# How a nanobody meets an ABM-domain surface

What makes one nanobody better than another against the same patch of protein? The target here is an ABM domain-containing protein from Alteromonadales. Structures and binding effects alike are computed predictions; no measurement stands behind any of them.

Target sequence: MQVLELVTFKAKAGTSHEKIIELNELVMEKVKEFQGFIYRSLCYQSTNQSWIDVVYWQDEASAKLAQEQFMQSEVCQQLMSVIDVESTQLQHADILLSSCTQESEQSG

Starting nanobody: EVQLVESGGGLVQAGGSLRLFCAASGFTISGSVIAWLRQAPGKRREWVALITSGGSASYADSVKDRFTISRDNAKNTVSLQMNSLKPEDTAIYFCARLDGFSPTLWGQGTQVTVSS

Predicted starting complex, target first:
């Protein structure tokens, strides 16, 4: 079952939008190479100064493996230094309908 | 139930050292990403260091080369060795289990006070 990974976070005080975008361009380059990667959009919600990172994975195992690989990277360290880590929330959900690539479905 | 408990905080002079411990109960830390965060008065908790399930360590720039995170799987603990302490390191130090970048389990914190 393909999964959505939804991450929300705020930047540390004093961190520019440009800095967050620059680091996330590096994140994009790395994440695109992880097994099971499908899609990613980084968004910003100005009403609450929140960043929203939307990622689609082929399955939950792929999402978990990608987390392990990413947490070991230098770009992860750089990102964690400029975000308000306490504000970070992560959710996974099954993708039931999508205009993206084909998916495996469970009977039921 | 599932808990993290910090210990080892205290009062120390600038230039001194202190070692913090984070003990896990109800789960095995060897399969987890564990981080230290700290909260200075009037501020939000900021990331200090992490250790991955594979044993890789990362540090915030402000503590690089002064702090060392390590894991003792036999004792089910993570520790933070803090050297060359500065008054700016004064904070409540929390350990947390991360899921991705998201802290999902927190300890209660341990106070570290660095006097000038």
């Amino acid at each position: 079952m393909q999964v959505l990974e939804l991450v929300t976070f705020k930047a540390k005080a004093g961190t520019s939008h440009e800095k967050i975008i620059e680091l996330n361009e590096l994140v994009m380059e790395k994440v695109k190479e992880f097994q099971g990667f499908i899609y990613r959009s980084l968004c910003y919600q100005s009403t609450n100064q929140s960043w929203i990172d939307v990622v689609y994975w082929q399955d939950e195992a792929s999402a978990k493996l990608a987390q392990e690989q990413f947490m070991q990277s230098e770009v992860c360290q750089q990102l964690m230094s400029v975000i308000d880590v306490e504000s970070t929330q992560l959710q996974h959900a099954d993708i039931l309908l999508s205009s993206c690539t084909q998916e495996s479905e469970q009977s039921g | 139930e599932v808990q993290l408990v910090e210990s080892g905080g205290g009062l120390v002079q600038a230039g001194g050292s202190l070692r913090l411990f984070c003990a896990a109960s109800g789960f095995t830390i060897s399969g987890s990403v564990i981080a230290w965060l700290r909260q200075a008065p009037g501020k939000r908790r900021e990331w200090v260091a992490l250790i991955t399930s594979g044993g890789s360590a990362s540090y915030a720039d402000s503590v690089k080369d002064r702090f060392t995170i390590s894991r003792d799987n036999a004792k089910n603990t993570v520790s933070l060795q803090m050297n060359s302490l500065k008054p700016e390191d004064t904070a409540i130090y929390f350990c947390a289990r991360l899921d991705g970048f998201s802290p999902t389990l927190w300890g209660q914190g341990t106070q570290v006070t660095v006097s000038s």

Both chains are numbered sequentially as shown, not by an antibody scheme.

How does the starting design sit? Three regions of the binder share the work. In the framework, Arg44 and Arg45 pair with the target's acidic Asp84 and Glu86, Glu46 pairs with target Lys12, and Trp47 covers target Met80 and Val85. CDR2 lies along a target helix, near Met71, Gln72 and Gln77. CDR3 places Phe101 among target Phe70, Met71, Cys76 and Thr88, while its Ser102 hydrogen-bonds to the backbone of target Thr88.

## CDR2 along the helix

What happens if two polar CDR2 residues facing the helix change, by Thr52Val and Ser58Asn? The pair is favored by the calculation and becomes the baseline. Val52 keeps Thr52's contacts with target Met71 and Gln72. Asn58 still touches target Gln77, and its side chain now hydrogen-bonds to the backbone of target Met71 and Ser73. The longer, polar Asn side chain probably helps, though the round cannot separate the two mutations.

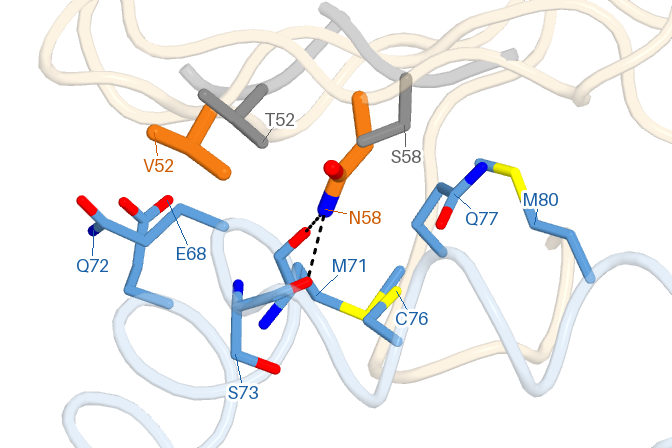
Ser58Asn and Thr52Val beside target Met71, Gln72, Ser73 and Gln77, with the old side chains in gray, the new in orange and the target in blue. Here and below, any dashes link polar atoms that lie close in one sampled model; the description keeps to bonds found in a majority of the models.

## The tip of CDR3

Can the CDR3 tip take larger side chains? One round combines Asp99Leu and Gly100Gln with Gly31Lys in CDR1 and Leu50Ile in CDR2. It brings a large predicted loss, and the baseline stays. Asp99 had a salt bridge with target Lys64 and a hydrogen bond to target Gln67; Leu99 rests on target Leu90 instead. Gln100 finds target Glu5, but Ser102 lets go of target Thr88 and Gln89. Losing the negative charge opposite Lys64 is a likely cost.

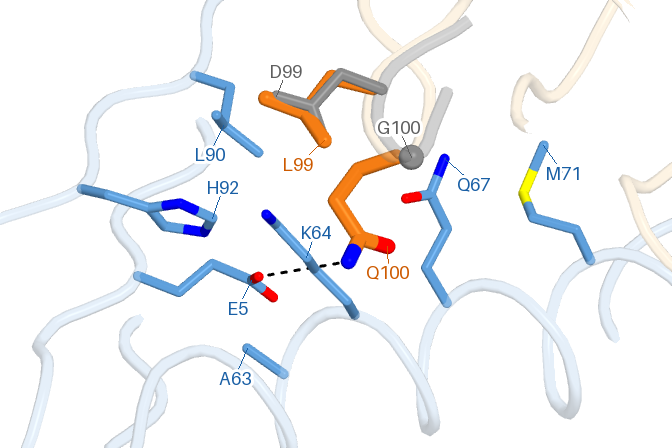
Gly100Gln and Asp99Leu near target Glu5, Lys64, Gln67 and Leu90.

Would a positive charge at the tip do better? Asp99Val and Gly100Lys are tried with Leu50Trp and Gly54Arg in CDR2. The set underperforms in silico, and the baseline is kept. Lys100 forms a salt bridge with target Glu5, and Trp50 covers more of the helix than Leu50 did. Yet Asp99's links to target Lys64 and Gln67 are gone, and Asn58 loses its bond to the backbone of Ser73. The new charge pair seems not to repay the lost one.

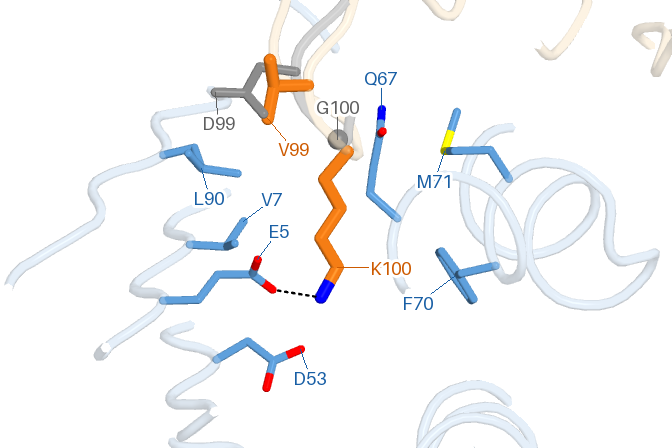
Gly100Lys and Asp99Val near target Glu5, Gln67, Phe70 and Leu90.

What if Asp99 stays, and the mutations are Gly100Phe and, in CDR2, Ser56Asp? This pair is expected to reduce affinity, so the baseline holds. Phe100 keeps the backbone hydrogen bond to target Gln67 and leans on that residue, while Asp56 loses Ser56's hydrogen bond to target Gln72. A greasy ring against a polar glutamine is perhaps a poor trade, but either mutation could be responsible.

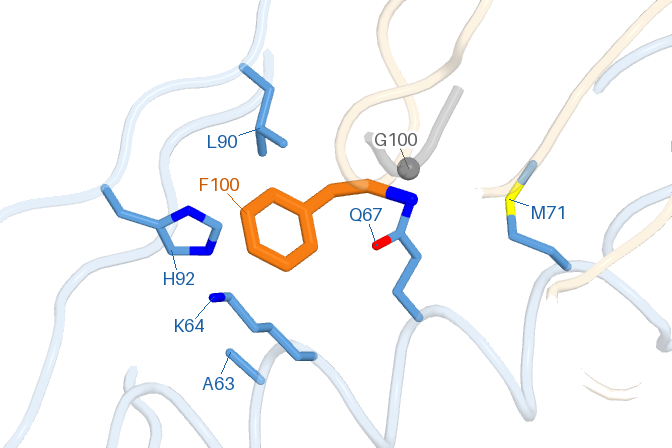
Gly100Phe near target Lys64, Gln67, Met71 and Leu90.

## Where CDR2 and CDR3 flank the patch

How much do the polar serines on both loops matter? Ser53Pro and Tyr59Pro alter CDR2 while Ser102Ile alters CDR3. Together they are strongly disfavored by the calculation, and the baseline remains. Ser53 gives up its hydrogen bonds to target Glu68. Ile102 gains target Leu90 but loses the bond to Thr88's backbone, as an aliphatic side chain cannot hydrogen-bond. That may be part of the cost, in a round where three changes are tangled.

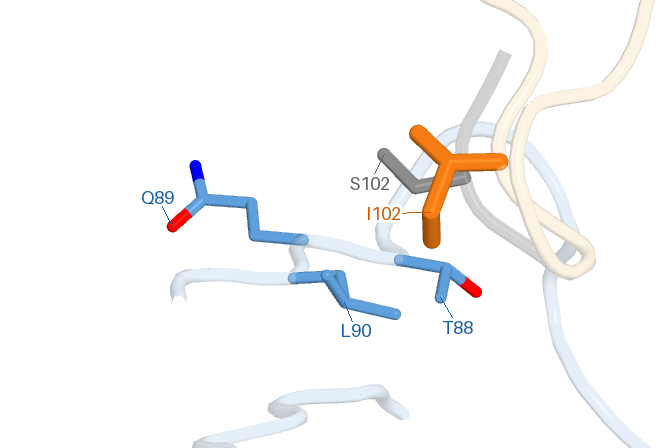
Ser102Ile beside target Thr88, Gln89 and Leu90.

And if the changes spread over all three loops, as Ser32Arg, Val52Ser, Ser53Val and Ser102Gly? Predicted affinity drops steeply, and the baseline is unchanged. Here the model does not settle on a trustworthy placement for the binder, so there are no new contacts to read. The baseline's contacts at 52, 53 and 102 were real features of its model, but which loss matters most stays open.

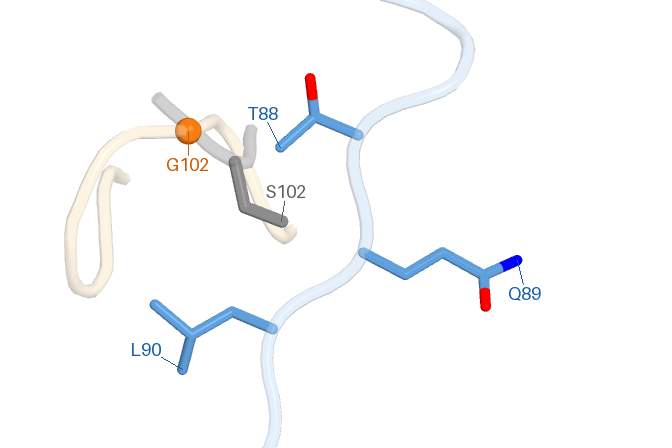
Ser102Gly beside target Thr88, Gln89 and Leu90.

Does adding contacts guarantee a gain? Val33Arg in CDR1 and Gly100Trp in CDR3 test the idea. The pair is a large predicted loss, leaving the baseline in place. Arg33 makes a salt bridge with target Glu68, and Trp100 covers target Val7, Gln67, Phe70 and Leu90. Meanwhile framework Arg44 loses its salt bridge with target Glu86. Two bulky side chains may gain locally while disturbing the fit elsewhere.

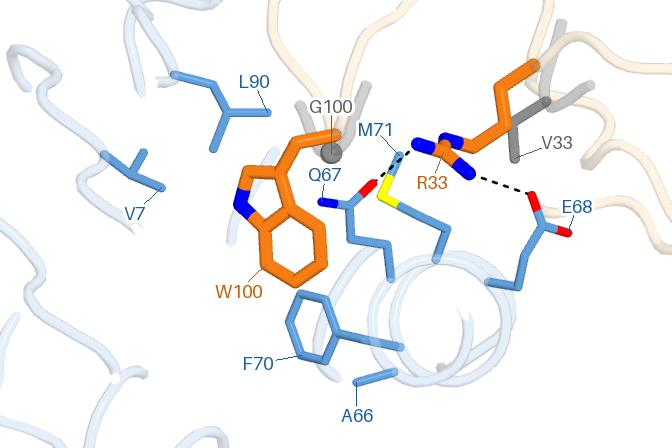
Gly100Trp and Val33Arg near target Val7, Gln67, Glu68, Phe70 and Leu90.

What if the charge at 99 is reversed? Asp99Arg comes with Ser102Gln, Asn58Ser and Tyr59Trp. The combination underperforms badly in silico, and the baseline stands. Arg99 reaches target His92 and Leu90 but gives up Asp99's salt bridge with Lys64; like charges there should repel. Ser58 also lacks Asn58's hydrogen bonds to the helix backbone, so the blame is shared.

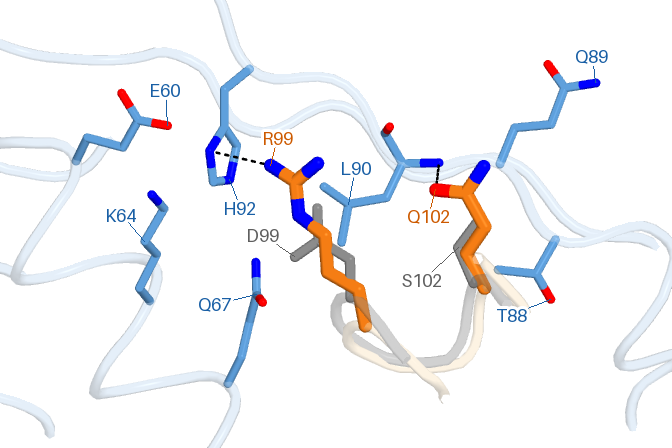
Ser102Gln and Asp99Arg near target Lys64, Thr88, Gln89, Leu90 and His92.

## The edges of the two loops

What do Tyr59, at the edge of CDR2, and Pro103, late in CDR3, contribute? Tyr59Phe with Pro103Ser is expected to reduce affinity, and neither is carried forward. Tyr59 only grazes target Gln77 and Met80, and Phe59 does little more. Pro103 rests on target Val85, whereas Ser103 has no lasting contact. A small polar side chain is probably a weak substitute beside a nonpolar valine.

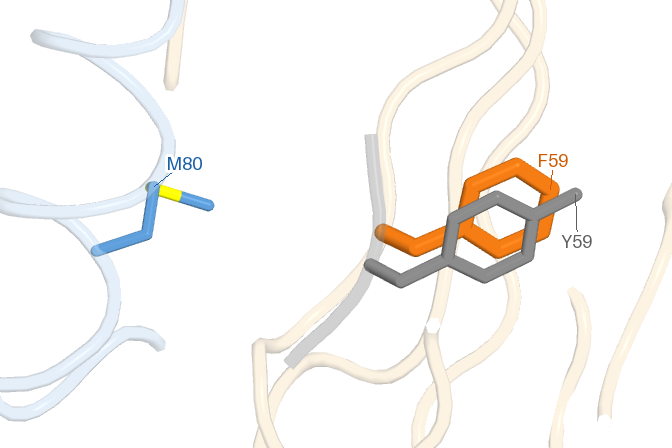
Tyr59Phe near target Met80.

Can CDR3 accept modest enlargements, Gly100Ser and Ser102Leu? The calculation strongly disfavors them, and the baseline persists. Ser100 keeps the backbone bond to target Gln67, but Asp99 loses its own bond to that residue. Leu102 touches target Leu90 and gives up the hydrogen bond to Thr88's backbone. Swapping a polar side chain for a greasy one may cost more there than the new contact returns.

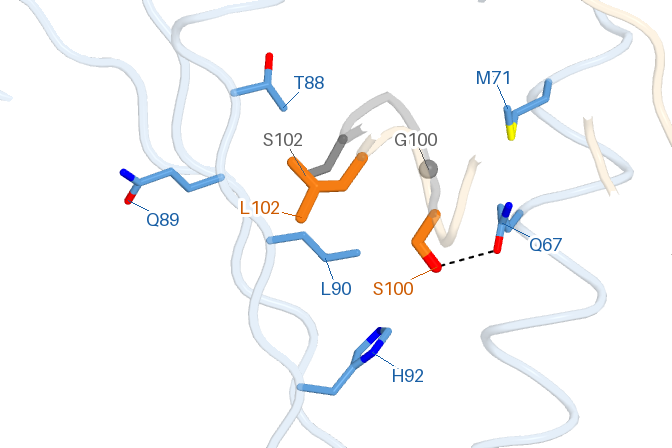
Ser102Leu and Gly100Ser near target Gln67, Thr88, Gln89 and Leu90.

Do histidines suit CDR2? Val52His and Ser56His are joined by Gly54Arg and by Asp99Leu in CDR3. The result is a heavy predicted loss, and the baseline is retained. His52 actually gains a hydrogen bond to the backbone of target Glu68, but His56 loses Ser56's bond to target Gln72, and Leu99 again lacks the charge that faces target Lys64. That missing charge is a plausible cause, not an isolated one.

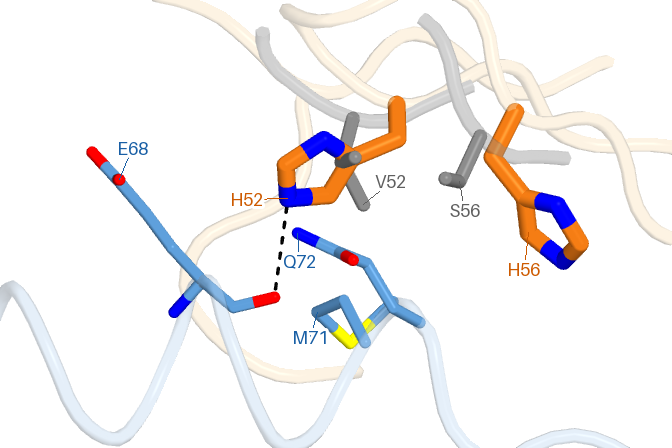
Val52His and Ser56His over target Glu68, Met71 and Gln72.

What if Tyr59Phe is paired with Gly31Val in CDR1 instead? Predicted affinity is essentially level, so the baseline does not change. Neither position had more than a light touch on the target, which probably leaves little to lose. Set beside the earlier Tyr59Phe round, this hints that Pro103Ser carried most of that loss, though Gly31Val could be masking something.

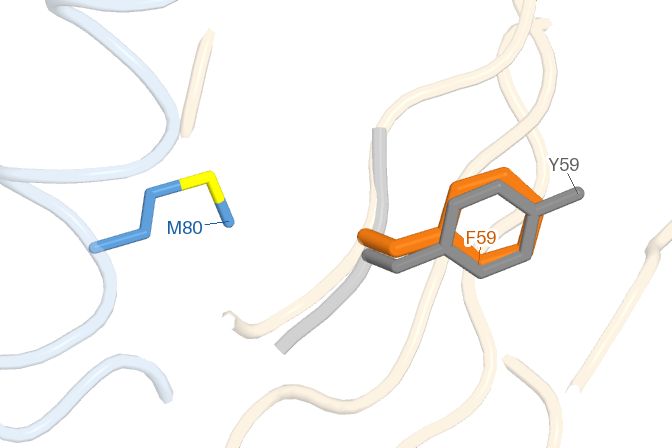
Tyr59Phe near target Met80.

## Glu68 on one side, Thr88 on the other

Can the two serines be replaced differently, with Ser53Pro, Ser102Ala and, in CDR3, Leu98Met? This trio outperforms the baseline in silico and replaces it. Pro53 loses Ser53's hydrogen bonds to target Glu68 but rests against that residue, and neighboring Gly54 forms a backbone bond to it. Ala102 gives up the bond to Thr88's backbone, yet touches target Thr88, Gln89 and Leu90. A small nonpolar side chain may suit that strand, though credit belongs to the set.

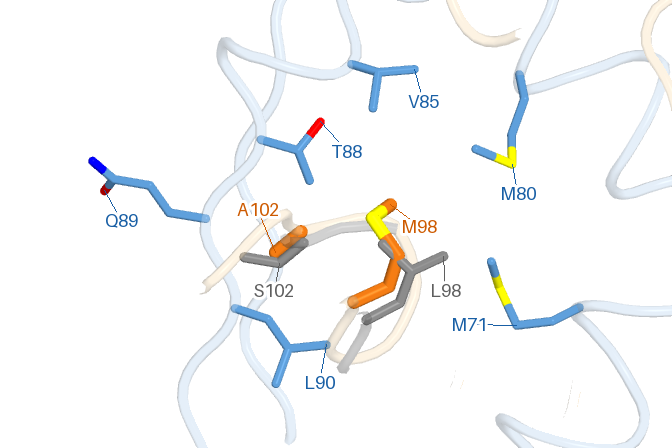
Ser102Ala and Leu98Met near target Met80, Val85, Thr88, Gln89 and Leu90.

Would more polar groups in CDR2 help, through Gly54Ser and Tyr59Asp? The calculation sees no real difference, and the baseline stays. Ser54 adds a side-chain hydrogen bond to target Glu68, and Asp59 gains a backbone bond to target Gln77. The contacts alone do not explain why these additions bring no predicted gain.

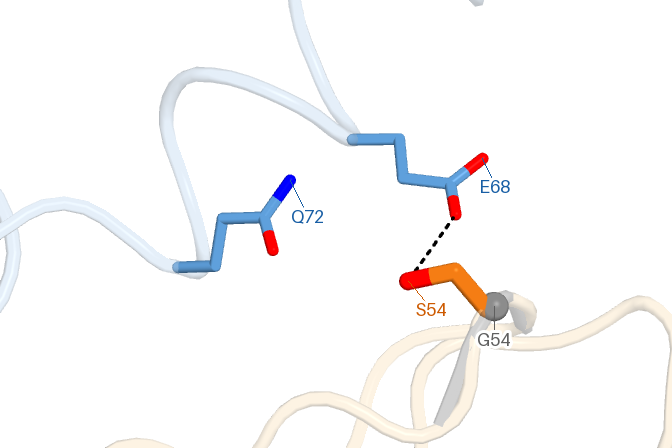
Gly54Ser near target Glu68 and Gln72.

## Position 101 and the nonpolar patch

How should CDR3 fill the greasy patch? One answer is Met98Trp, Asp99Thr, Gly100Tyr and Phe101Leu. It is expected to reduce affinity sharply, and the baseline survives. Tyr100 spreads over target Val7, Gln67, Phe70 and Leu90, but Leu101 keeps only Leu79 and Ile83 from Phe101's wide set of side-chain neighbors, adding a backbone bond to Thr88. Lost nonpolar contact at 101 is one likely reason among several.

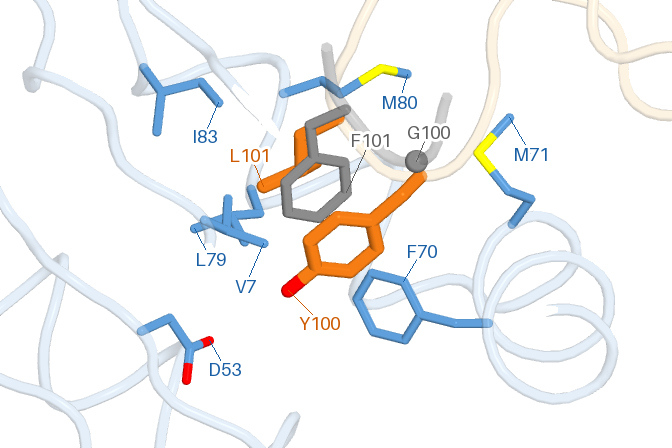
Phe101Leu and Gly100Tyr near target Val7, Phe70, Met71, Leu79, Met80 and Ile83.

Another answer is Phe101Ile, with Val33Ile in CDR1, Ser56Gly in CDR2 and Thr104Asn in CDR3. How does it fare? It is a predicted gain and becomes the baseline. Ile101 touches fewer residues than Phe101, but holds target Val7, Met71, Met80 and Thr88. Ile33 now reaches target Met71, a nonpolar match that may help. Gly56 loses the bond to target Gln72, and Asn104 makes no lasting contact.

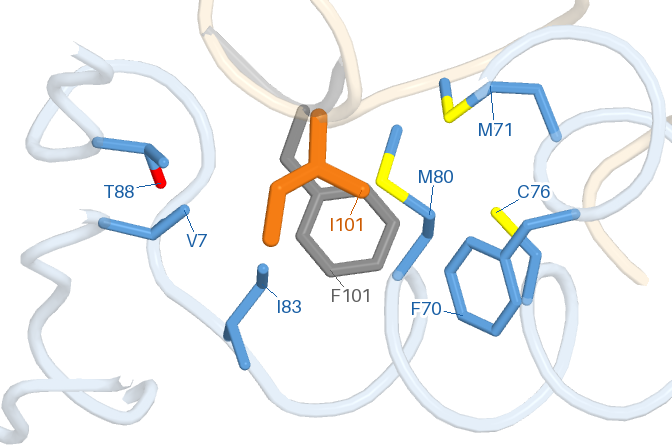
Phe101Ile near target Val7, Phe70, Met71, Met80 and Thr88.

## Both loops at once

Can large aromatics improve the flanks? Val52Trp and Asp99Tyr are combined with Ala102Thr. The trio is a large predicted loss, and the baseline stays. Tyr99 gains target His92 and Thr102 hydrogen-bonds to target Thr88, but Pro53 and Gly54 both lose target Glu68. The bulk of Trp52 may unsettle CDR2, although three mutations moved together.

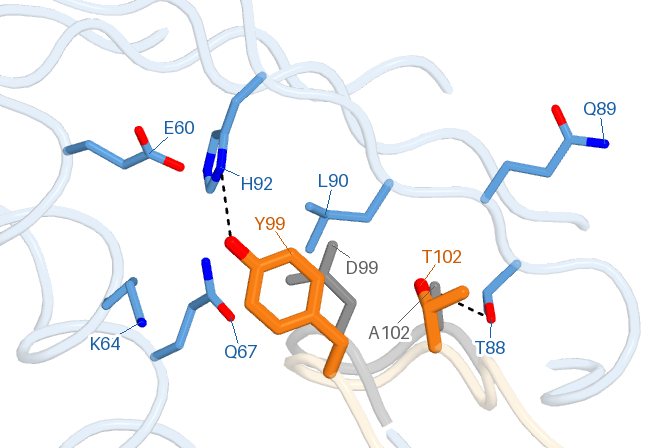
Asp99Tyr and Ala102Thr near target Gln67, Thr88, Gln89, Leu90 and His92.

The overall best is therefore the design carrying Val33Ile, Thr52Val, Ser53Pro, Ser56Gly, Ser58Asn, Leu98Met, Phe101Ile, Ser102Ala and Thr104Asn. It is predicted to bind far better than the start.

Final nanobody: EVQLVESGGGLVQAGGSLRLFCAASGFTISGSIIAWLRQAPGKRREWVALIVPGGGANYADSVKDRFTISRDNAKNTVSLQMNSLKPEDTAIYFCARMDGIAPNLWGQGTQVTVSS

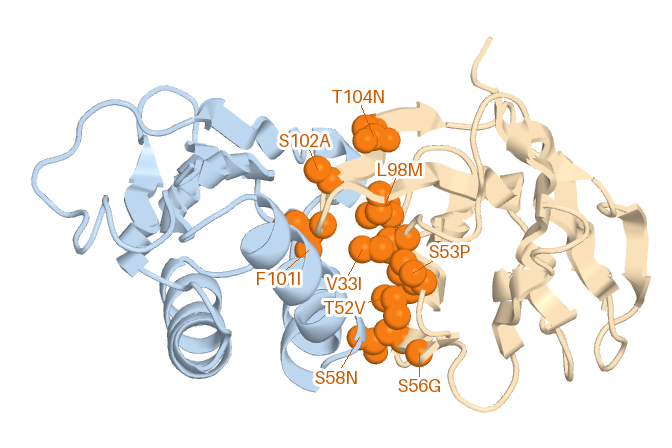
The whole final complex, with the target in pale blue, the binder in pale orange and the side chains that differ from the start as orange spheres.

## What this target wants from a binder

Which positions carry the modelled interface? In the framework, Arg44 and Arg45 answer the target's acidic Asp84 and Glu86, and Trp47 covers Met80 and Gln77. These were never mutated, so their importance is inferred from contacts alone.

Along the helix, the predictions favor a compact nonpolar Val at 52; Ser, His and Trp all appear in losing sets. Asn58 supplies hydrogen bonds to the helix backbone. Pro53 works in one set and fails in another, so its companions matter. Position 59 is forgiving toward Phe and Asp, but Pro and Trp occur only in sets that lose heavily.

In CDR3, keep the acid at 99, near target Lys64 and Gln67, and keep glycine at 100: every replacement tried at either position belongs to a losing set. At 101, a nonpolar side chain that reaches Met71 and Met80 is favored, with Ile in a winning set and Leu in a losing one. At 102, small Ala fares best, while Gly, Thr, Gln, Leu and Ile all come with large losses. Pro103 looks worth keeping against Val85.

What should be avoided? Chiefly, bulk or charge added for its own contacts while established ones slip away. Most mutations were tested in company, so these are leanings of the predictions, not proven rules for single residues.